# Fitting a helical minibinder to ribosomal protein uS11

How does a small protein cover an exposed sheet where greasy and polar side chains sit side by side, with positive charges close at hand? Covering a nonpolar group is usually favorable, but covering a polar one strips away water that the binder must somehow replace. That is the problem at this site on small ribosomal subunit protein uS11.

Target sequence: MARKTNTRKKRVKKNIEAGIAHIRSTFNNTIVTLTDTHGNALSWSSAGALGFRGSRKSTPFAAQMAAEAASKVAMEHGLKTLEVTVKGPGAGREAAIRALQAAGLEVTAIRDVTPVPHNGCRPPKRRRV

Starting binder: ESMEEMAKKLFEKAVEKVEKLGPEAYEKFLEENADVVKDFFKAVEGEDPEEVIDAFHDMFESLDDFVDEVIYENQ

Co-folded model of the target and the binder:
């Protein structure tokens, strides 16, 4: 019922104007998750989820598309401002941030939380076959 | 919405790709990637939203890699 009547179902839509963008940029992929300030996920996307595979998945363009897709869904919830937390050295992290801004979201802060590399940190499992 | 409820939705949606490959693939994923799944739910217990999202991204990367490996093995 997309009417003017104020039903509880229409008011279930979240009106979340401030949130957090969580960008994970690795050599293989860029994942963008937009949350409210409490950490409830509003939307997420990734280069892999959009169908990019192989070397195309790790490009700035794929990261831009992932951020744009996630931002559109989050803006339907009323999102207007973001703090960005970025993790990882991938080529797409700046492209993802710029795409969030281009979509109309105001980026109020950017934090790089890339973990310090440790010798004891195990890589993903090796390809077997 | 609780942190646990959000975590269940994220996990269920993320593993759909592996579940489509069949129950044997799903079980193999859980066996080979138990660490990232365990870390995800441990982060949920800590109720730190940033750690939950970070662990979700780690787990999702493992899922995506696993699906690619299964697809390539079936060629």
């Amino acid at each position: 019922m997309a009417r003017k009547t104020n039903t509880r179902k229409k008011r279930v839509k979240k009106n979340i104007e401030a949130g957090i963008a969580h960008i994970r940029s690795t050599f293989n992929n860029t994942i963008v998750t937009l949350t409210d300030t409490h950490g409830n996920a509003l939307s997420w996307s990734s280069a892999g989820a959009l169908g990019f595979r192989g070397s195309r998945k790790s490009t700035p363009f794929a990261a831009q598309m992932a951020a744009e897709a996630a931002s559109k869904v989050a803006m339907e919830h009323g999102l207007k401002t973001l703090e960005v937390t970025v993790k990882g050295p991938g080529a797409g992290r700046e492209a993802a941030i710029r795409a969030l801004q281009a979509a109309g979201l105001e980026v109020t802060a950017i934090r790089d939380v890339t973990p310090v590399p440790h010798n004891g940190c195990r890589p993903p499992k090796r390809r077997r076959v | 919405e609780s942190m646990e409820e959000m975590a269940k939705k994220l996990f269920e949606k993320a593993v759909e790709k592996v579940e489509k490959l069949g129950p044997e693939a799903y079980e193999k994923f859980l066996e080979e990637n138990a660490d990232v799944v365990k870390d995800f739910f441990k982060a949920v217990e800590g109720e730190d939203p940033e750690e939950v999202i970070d662990a979700f991204h780690d787990m999702f990367e493992s899922l995506d890699d696993f699906v690619d490996e299964v697809i390539y093995e079936n060629q």

All structures and outcomes here are model predictions, not experimental results.

Initially, the binder's third helix lies across the target's sheet, pairing acidic residues with target R24, R53, K57 and K87. Its first helix touches target G39, N40 and W44. Each trial mutates the template, meaning the best binder so far. Residues belong to the binder unless labeled as the target's.

## The third helix and the sheet

Trial 1 introduces H57M in the third helix, and predicted affinity is lower. H57 rests against target H22, R24 and I31 and hydrogen-bonds to target T33. Methionine cannot easily replace that bond, which may matter here, but the mutant's placement is too uncertain to tell.

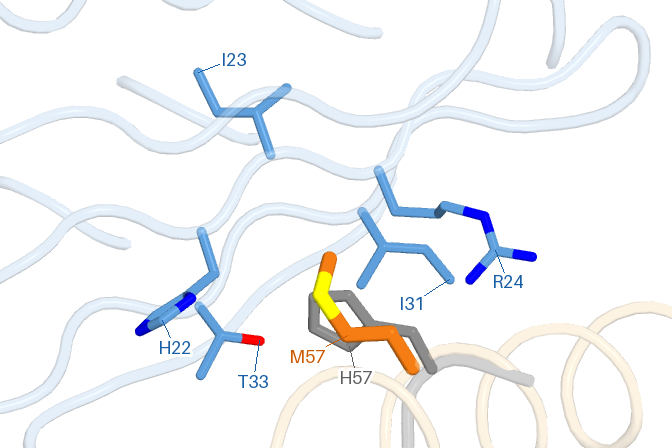
H57M beside target H22, R24, I31 and T33, with the old side chain in gray, the new one in orange and target residues in blue. These views use one predicted model apiece and draw its polar contacts as dashes; a bond that most other predictions lack is treated as absent in the text.

Trial 2, F60M, scores above the starting design and becomes the template. Phenylalanine touches target I31, W44 and S46, whereas methionine keeps only W44. Elsewhere, D68 gains a hydrogen bond to the backbone of target G54, and E61 loses one to target T26. A more flexible side chain may let the helix settle differently.

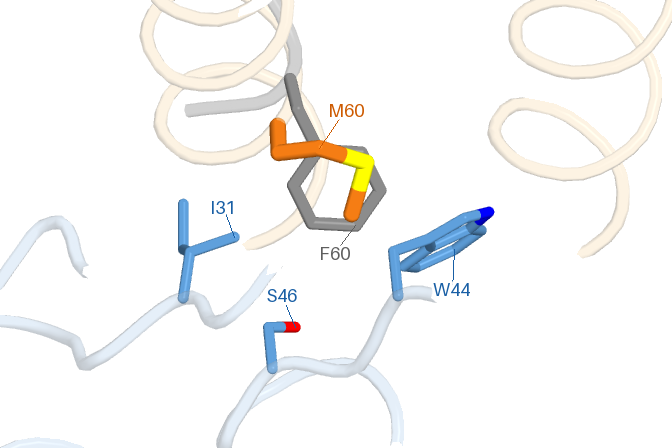
F60M with target I31, W44 and S46.

In trial 3, D54E leaves predicted affinity about the same, so D54 stays. Aspartate forms salt bridges with target R24 and K87. The longer glutamate keeps the K87 bridge and the backbone hydrogen bond to R24, suggesting that either acid fits.

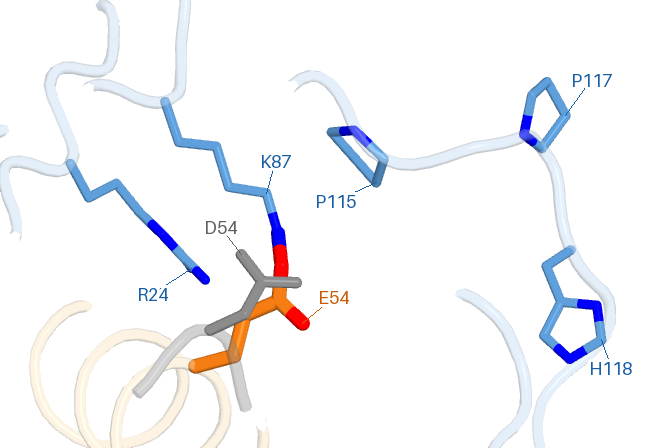
D54E with target R24, K87 and nearby residues.

Trial 4 repeats H57M, now alongside M60, and the modelled interaction gets weaker. Methionine lies against target H22, I23, R24 and I31, and M60 reaches target I31. However, the hydrogen bond to target T33 disappears, as does the salt bridge from E50 to target R111. In this setting, the extra packing apparently fails to repay those polar losses.

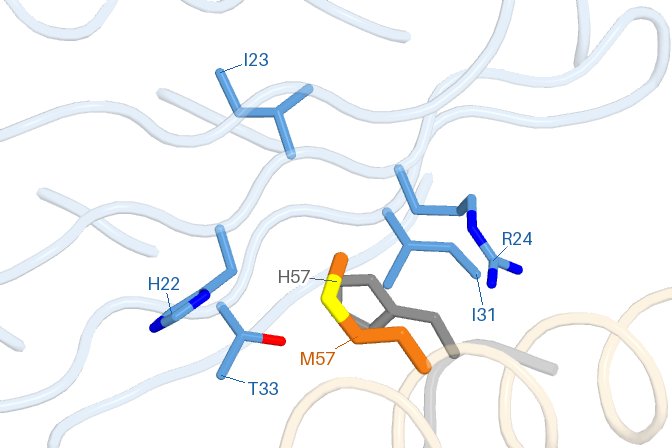
H57M among target H22, I23, R24, I31 and T33.

Trial 5 combines I53Y/D54Y/H57F/D64I and comes out far behind in the prediction. No reliable bound arrangement emerges. The mutations remove D54's salt bridges, H57's hydrogen bond and D64's hydrogen bonds to target N29 and S46, while adding bulk over the sheet. Either lost polarity or crowding could be responsible.

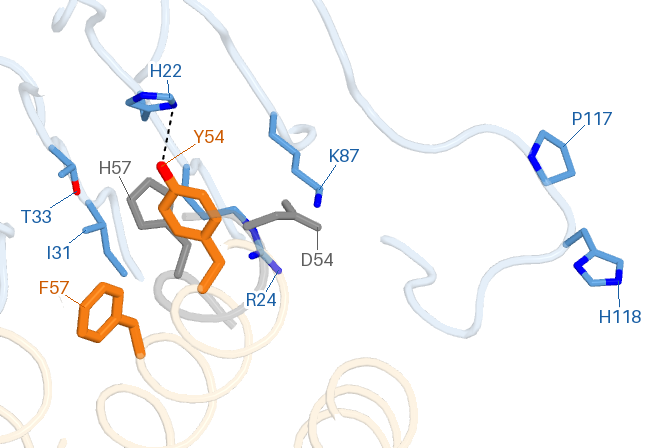
D54Y and H57F with target H22, R24, I31, T33 and K87.

## The first helix and the rim of the site

With K17R in trial 6, predicted affinity is higher, and the mutation is kept. Lysine only grazes target G48 and A49. Arginine hydrogen-bonds to the backbone of that glycine and leans on the alanine, while A14 meets target W44. Arginine's longer reach and broad hydrogen-bonding tip plausibly help secure the first helix.

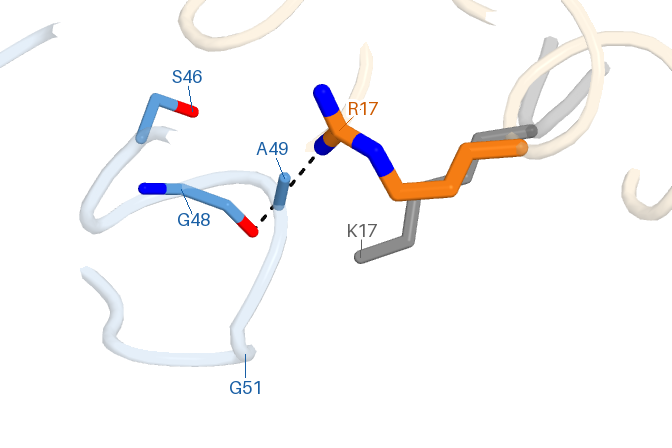
K17R near target S46, G48, A49 and G51.

Trial 7, M6I/R17W/E50S/D64L, scores far below the template. It gives up the side chains behind R17's hydrogen bond, E50's salt bridge to target R111 and D64's bonds to target N29 and S46. The complex is too uncertain to interpret. As in trial 5, D64 turns hydrophobic, but neither trial isolates that change.

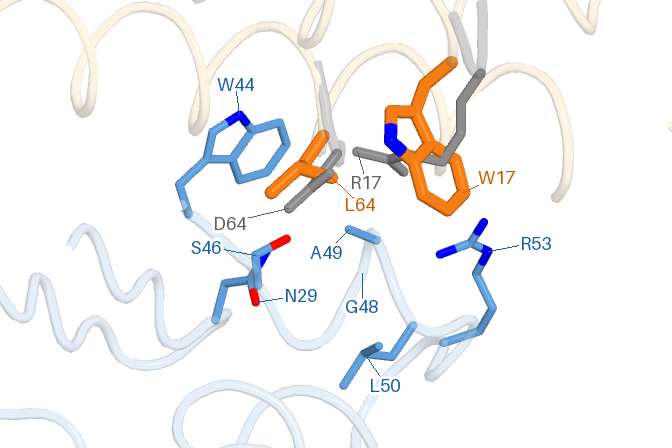
D64L and R17W with target N29, W44, S46, G48 and A49.

M6F, in trial 8, is expected to reduce affinity. Both side chains touch target N40 and A41, but with the ring present, L10 loses target A41 and I53 loses target T33. The rigid phenylalanine may nudge other parts of the binder away.

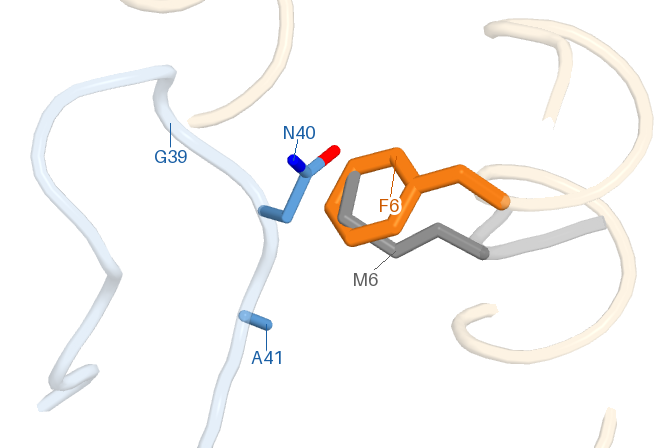
M6F beside target G39, N40 and A41.

## Across the sheet to the flanking loops

Trial 9 brings K13Y/I53T/H57M/I71D, and the modelled interaction gets stronger, so all four enter the template. Y13 lies against target W44, as lysine did. T53 keeps target T33 and T35, loses target H22 and hydrogen-bonds to the backbone of target G39. M57 spreads across target H22, R24, I31, V32 and T33. D71 adds a salt bridge to target R53, which isoleucine merely touched.

H57M has lost twice alone, so it either suits these new surroundings or is carried by its companions.

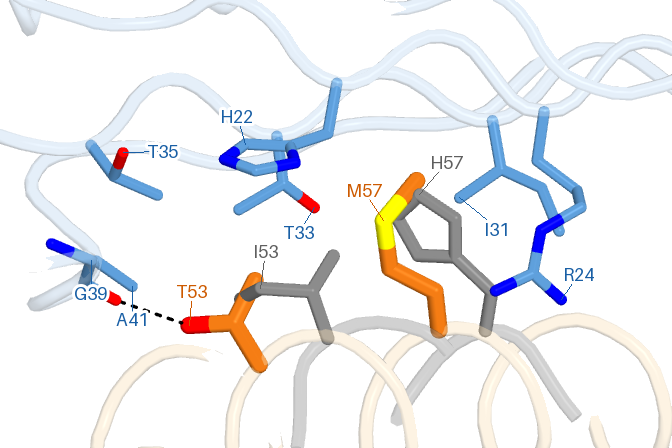
H57M and I53T with target H22, R24, I31, T33, T35 and G39.

For L10A/R17L/P49V/D65N, trial 10, predicted affinity is much lower, and the binder cannot be placed with confidence. In the template, L10 touches target A41 and W44, R17 meets target A49, and P49 sits against target G39 and N40. D65 bonds to target N28 and K57. Shrinking L10 and neutralizing D65 are plausible costs, though the effects cannot be separated.

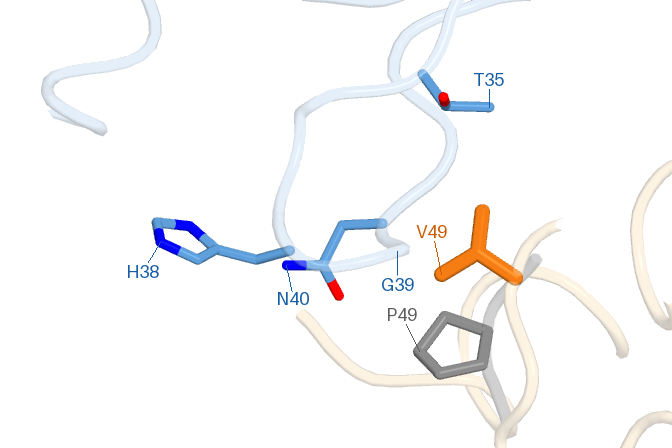
P49V near target T35, H38, G39 and N40.

Trial 11, Y13Q, comes out behind in the prediction. Glutamine still touches target W44 and even hydrogen-bonds to it, but M60 loses target S45, and R17 ends up near the similarly positive target R53. A new hydrogen bond seems insufficient to offset these shifts and the missing ring.

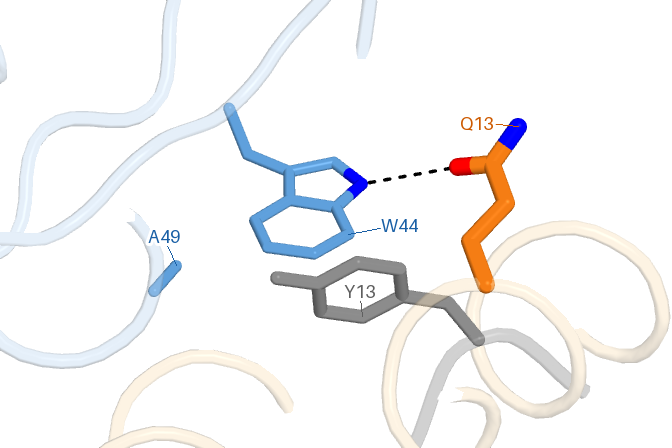
Y13Q with target W44 and A49.

D58S in trial 12 scores level with the template and is not adopted. A salt bridge to target R24 becomes a hydrogen bond, so a neutral polar partner appears adequate here.

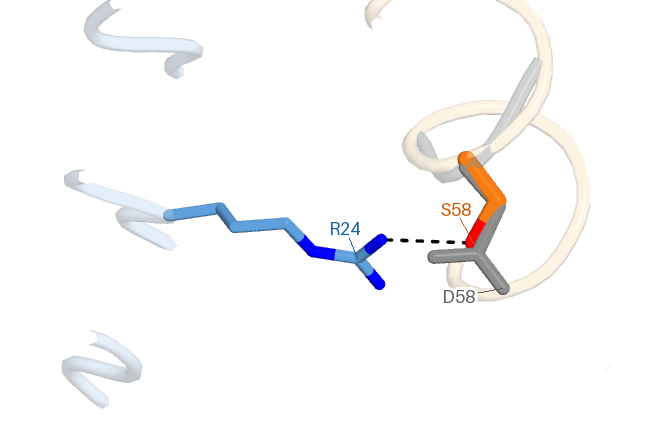
D58S beside target R24.

Trial 13 pairs P49K/T53I, which is expected to enhance affinity and becomes the template. K49 stays against target G39 and hydrogen-bonds to target N40. The restored isoleucine gives up threonine's hydrogen bond but covers target H22, T33, T35 and A41. Meanwhile, K9 engages target W44 and the backbone of target A41, a residue that M6 and L10 release. Either mutation could drive the gain.

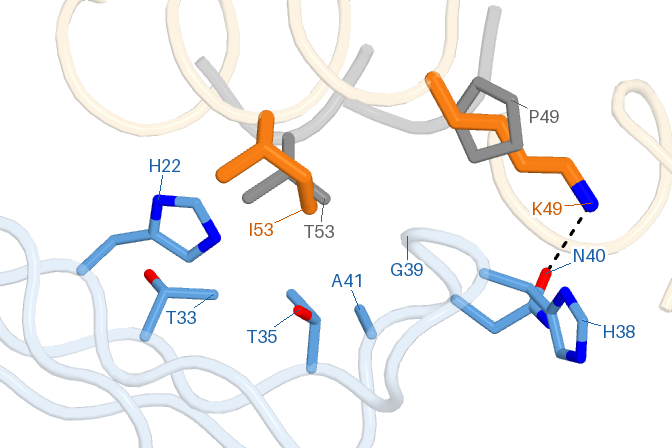
T53I and P49K with target H22, T33, T35, G39, N40 and A41.

In trial 14, R17E/D35E/K49P/M57H makes the modelled interaction much weaker. E17 loses target A49, P49 only skims the target's loop, and position 35 in the second helix has no lasting contact either way. H57 recovers its hydrogen bond to target T33 and E61 pairs with target R24, but I53, M60 and D65 lose target A41, S45 and N28, respectively. These scattered losses may outweigh the recovered bonds.

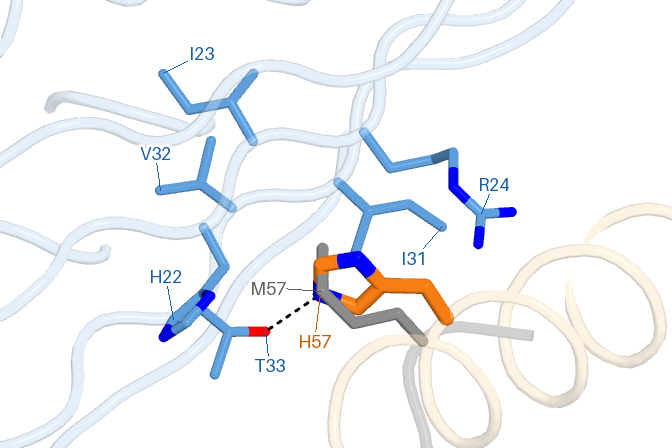
M57H among target H22, I23, R24, I31, V32 and T33.

## The acidic side of the third helix

Trial 15, D65Y, leaves predicted affinity essentially unchanged, and D65 stays. Tyrosine forfeits the hydrogen bond to target N28 and the salt bridge to target K57, which it only brushes. The contacts do not explain why this costs so little.

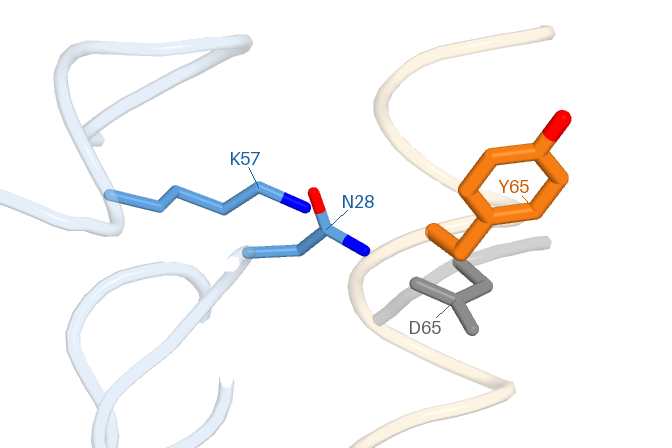
D65Y with target N28 and K57.

Trial 16, D54R/E61L, scores below the template. D54 pairs with target R24, whereas R54 finds no stable partner, possibly because like charges repel. L61 adds target R24 and N29 to the existing contact with target I31, yet K9 and L10 lose target W44, and M57 loses target V32. Neither mutation can be blamed alone.

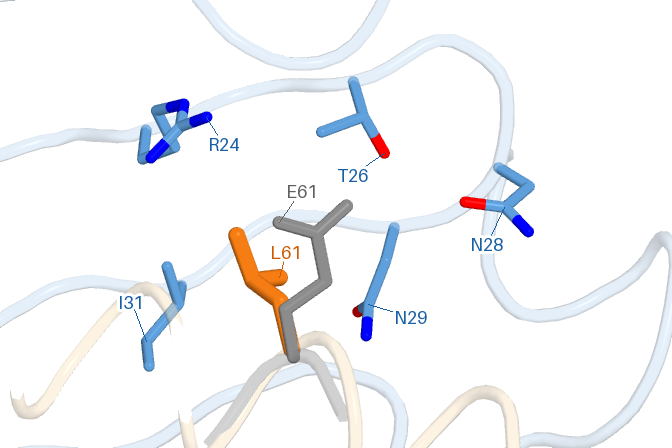
E61L near target R24, T26, N28, N29 and I31.

## The whole interface

The best design comes from trial 13 and carries K13Y/K17R/P49K/H57M/F60M/I71D. Its predicted affinity is far higher than the starting binder's, and its interface is modelled with confidence.

Final binder: ESMEEMAKKLFEYAVERVEKLGPEAYEKFLEENADVVKDFFKAVEGEDKEEVIDAFMDMMESLDDFVDEVDYENQ

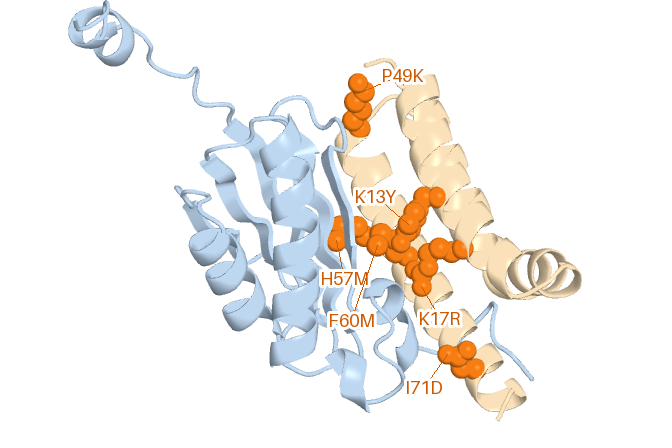
The final complex, with the target in pale blue, the binder in pale orange and side chains that differ from the start as orange spheres.

The predictions favor a nonpolar stripe over the target's sheet, formed by I53, M57 and M60. Methionine at 60 has direct support, while methionine at 57 comes out ahead only in combination. Around target W44, the binder gathers K9, L10, Y13, F56 and M60, with tyrosine preferred to glutamine at 13. At the rim, arginine is favored over lysine at 17, and methionine over phenylalanine at 6.

Polar partners surround this center. D54 and D58 face target R24, D68 and D71 pair with target K57 and R53, D64 bonds to target N29 and S46, and K49 reaches target N40. There is some freedom, since glutamate at 54, serine at 58 and tyrosine at 65 each change little. On the less direct evidence of combined mutations, the predictions argue against crowding the sheet with aromatic rings, making 64 hydrophobic, or reversing the charge at 17 or 54.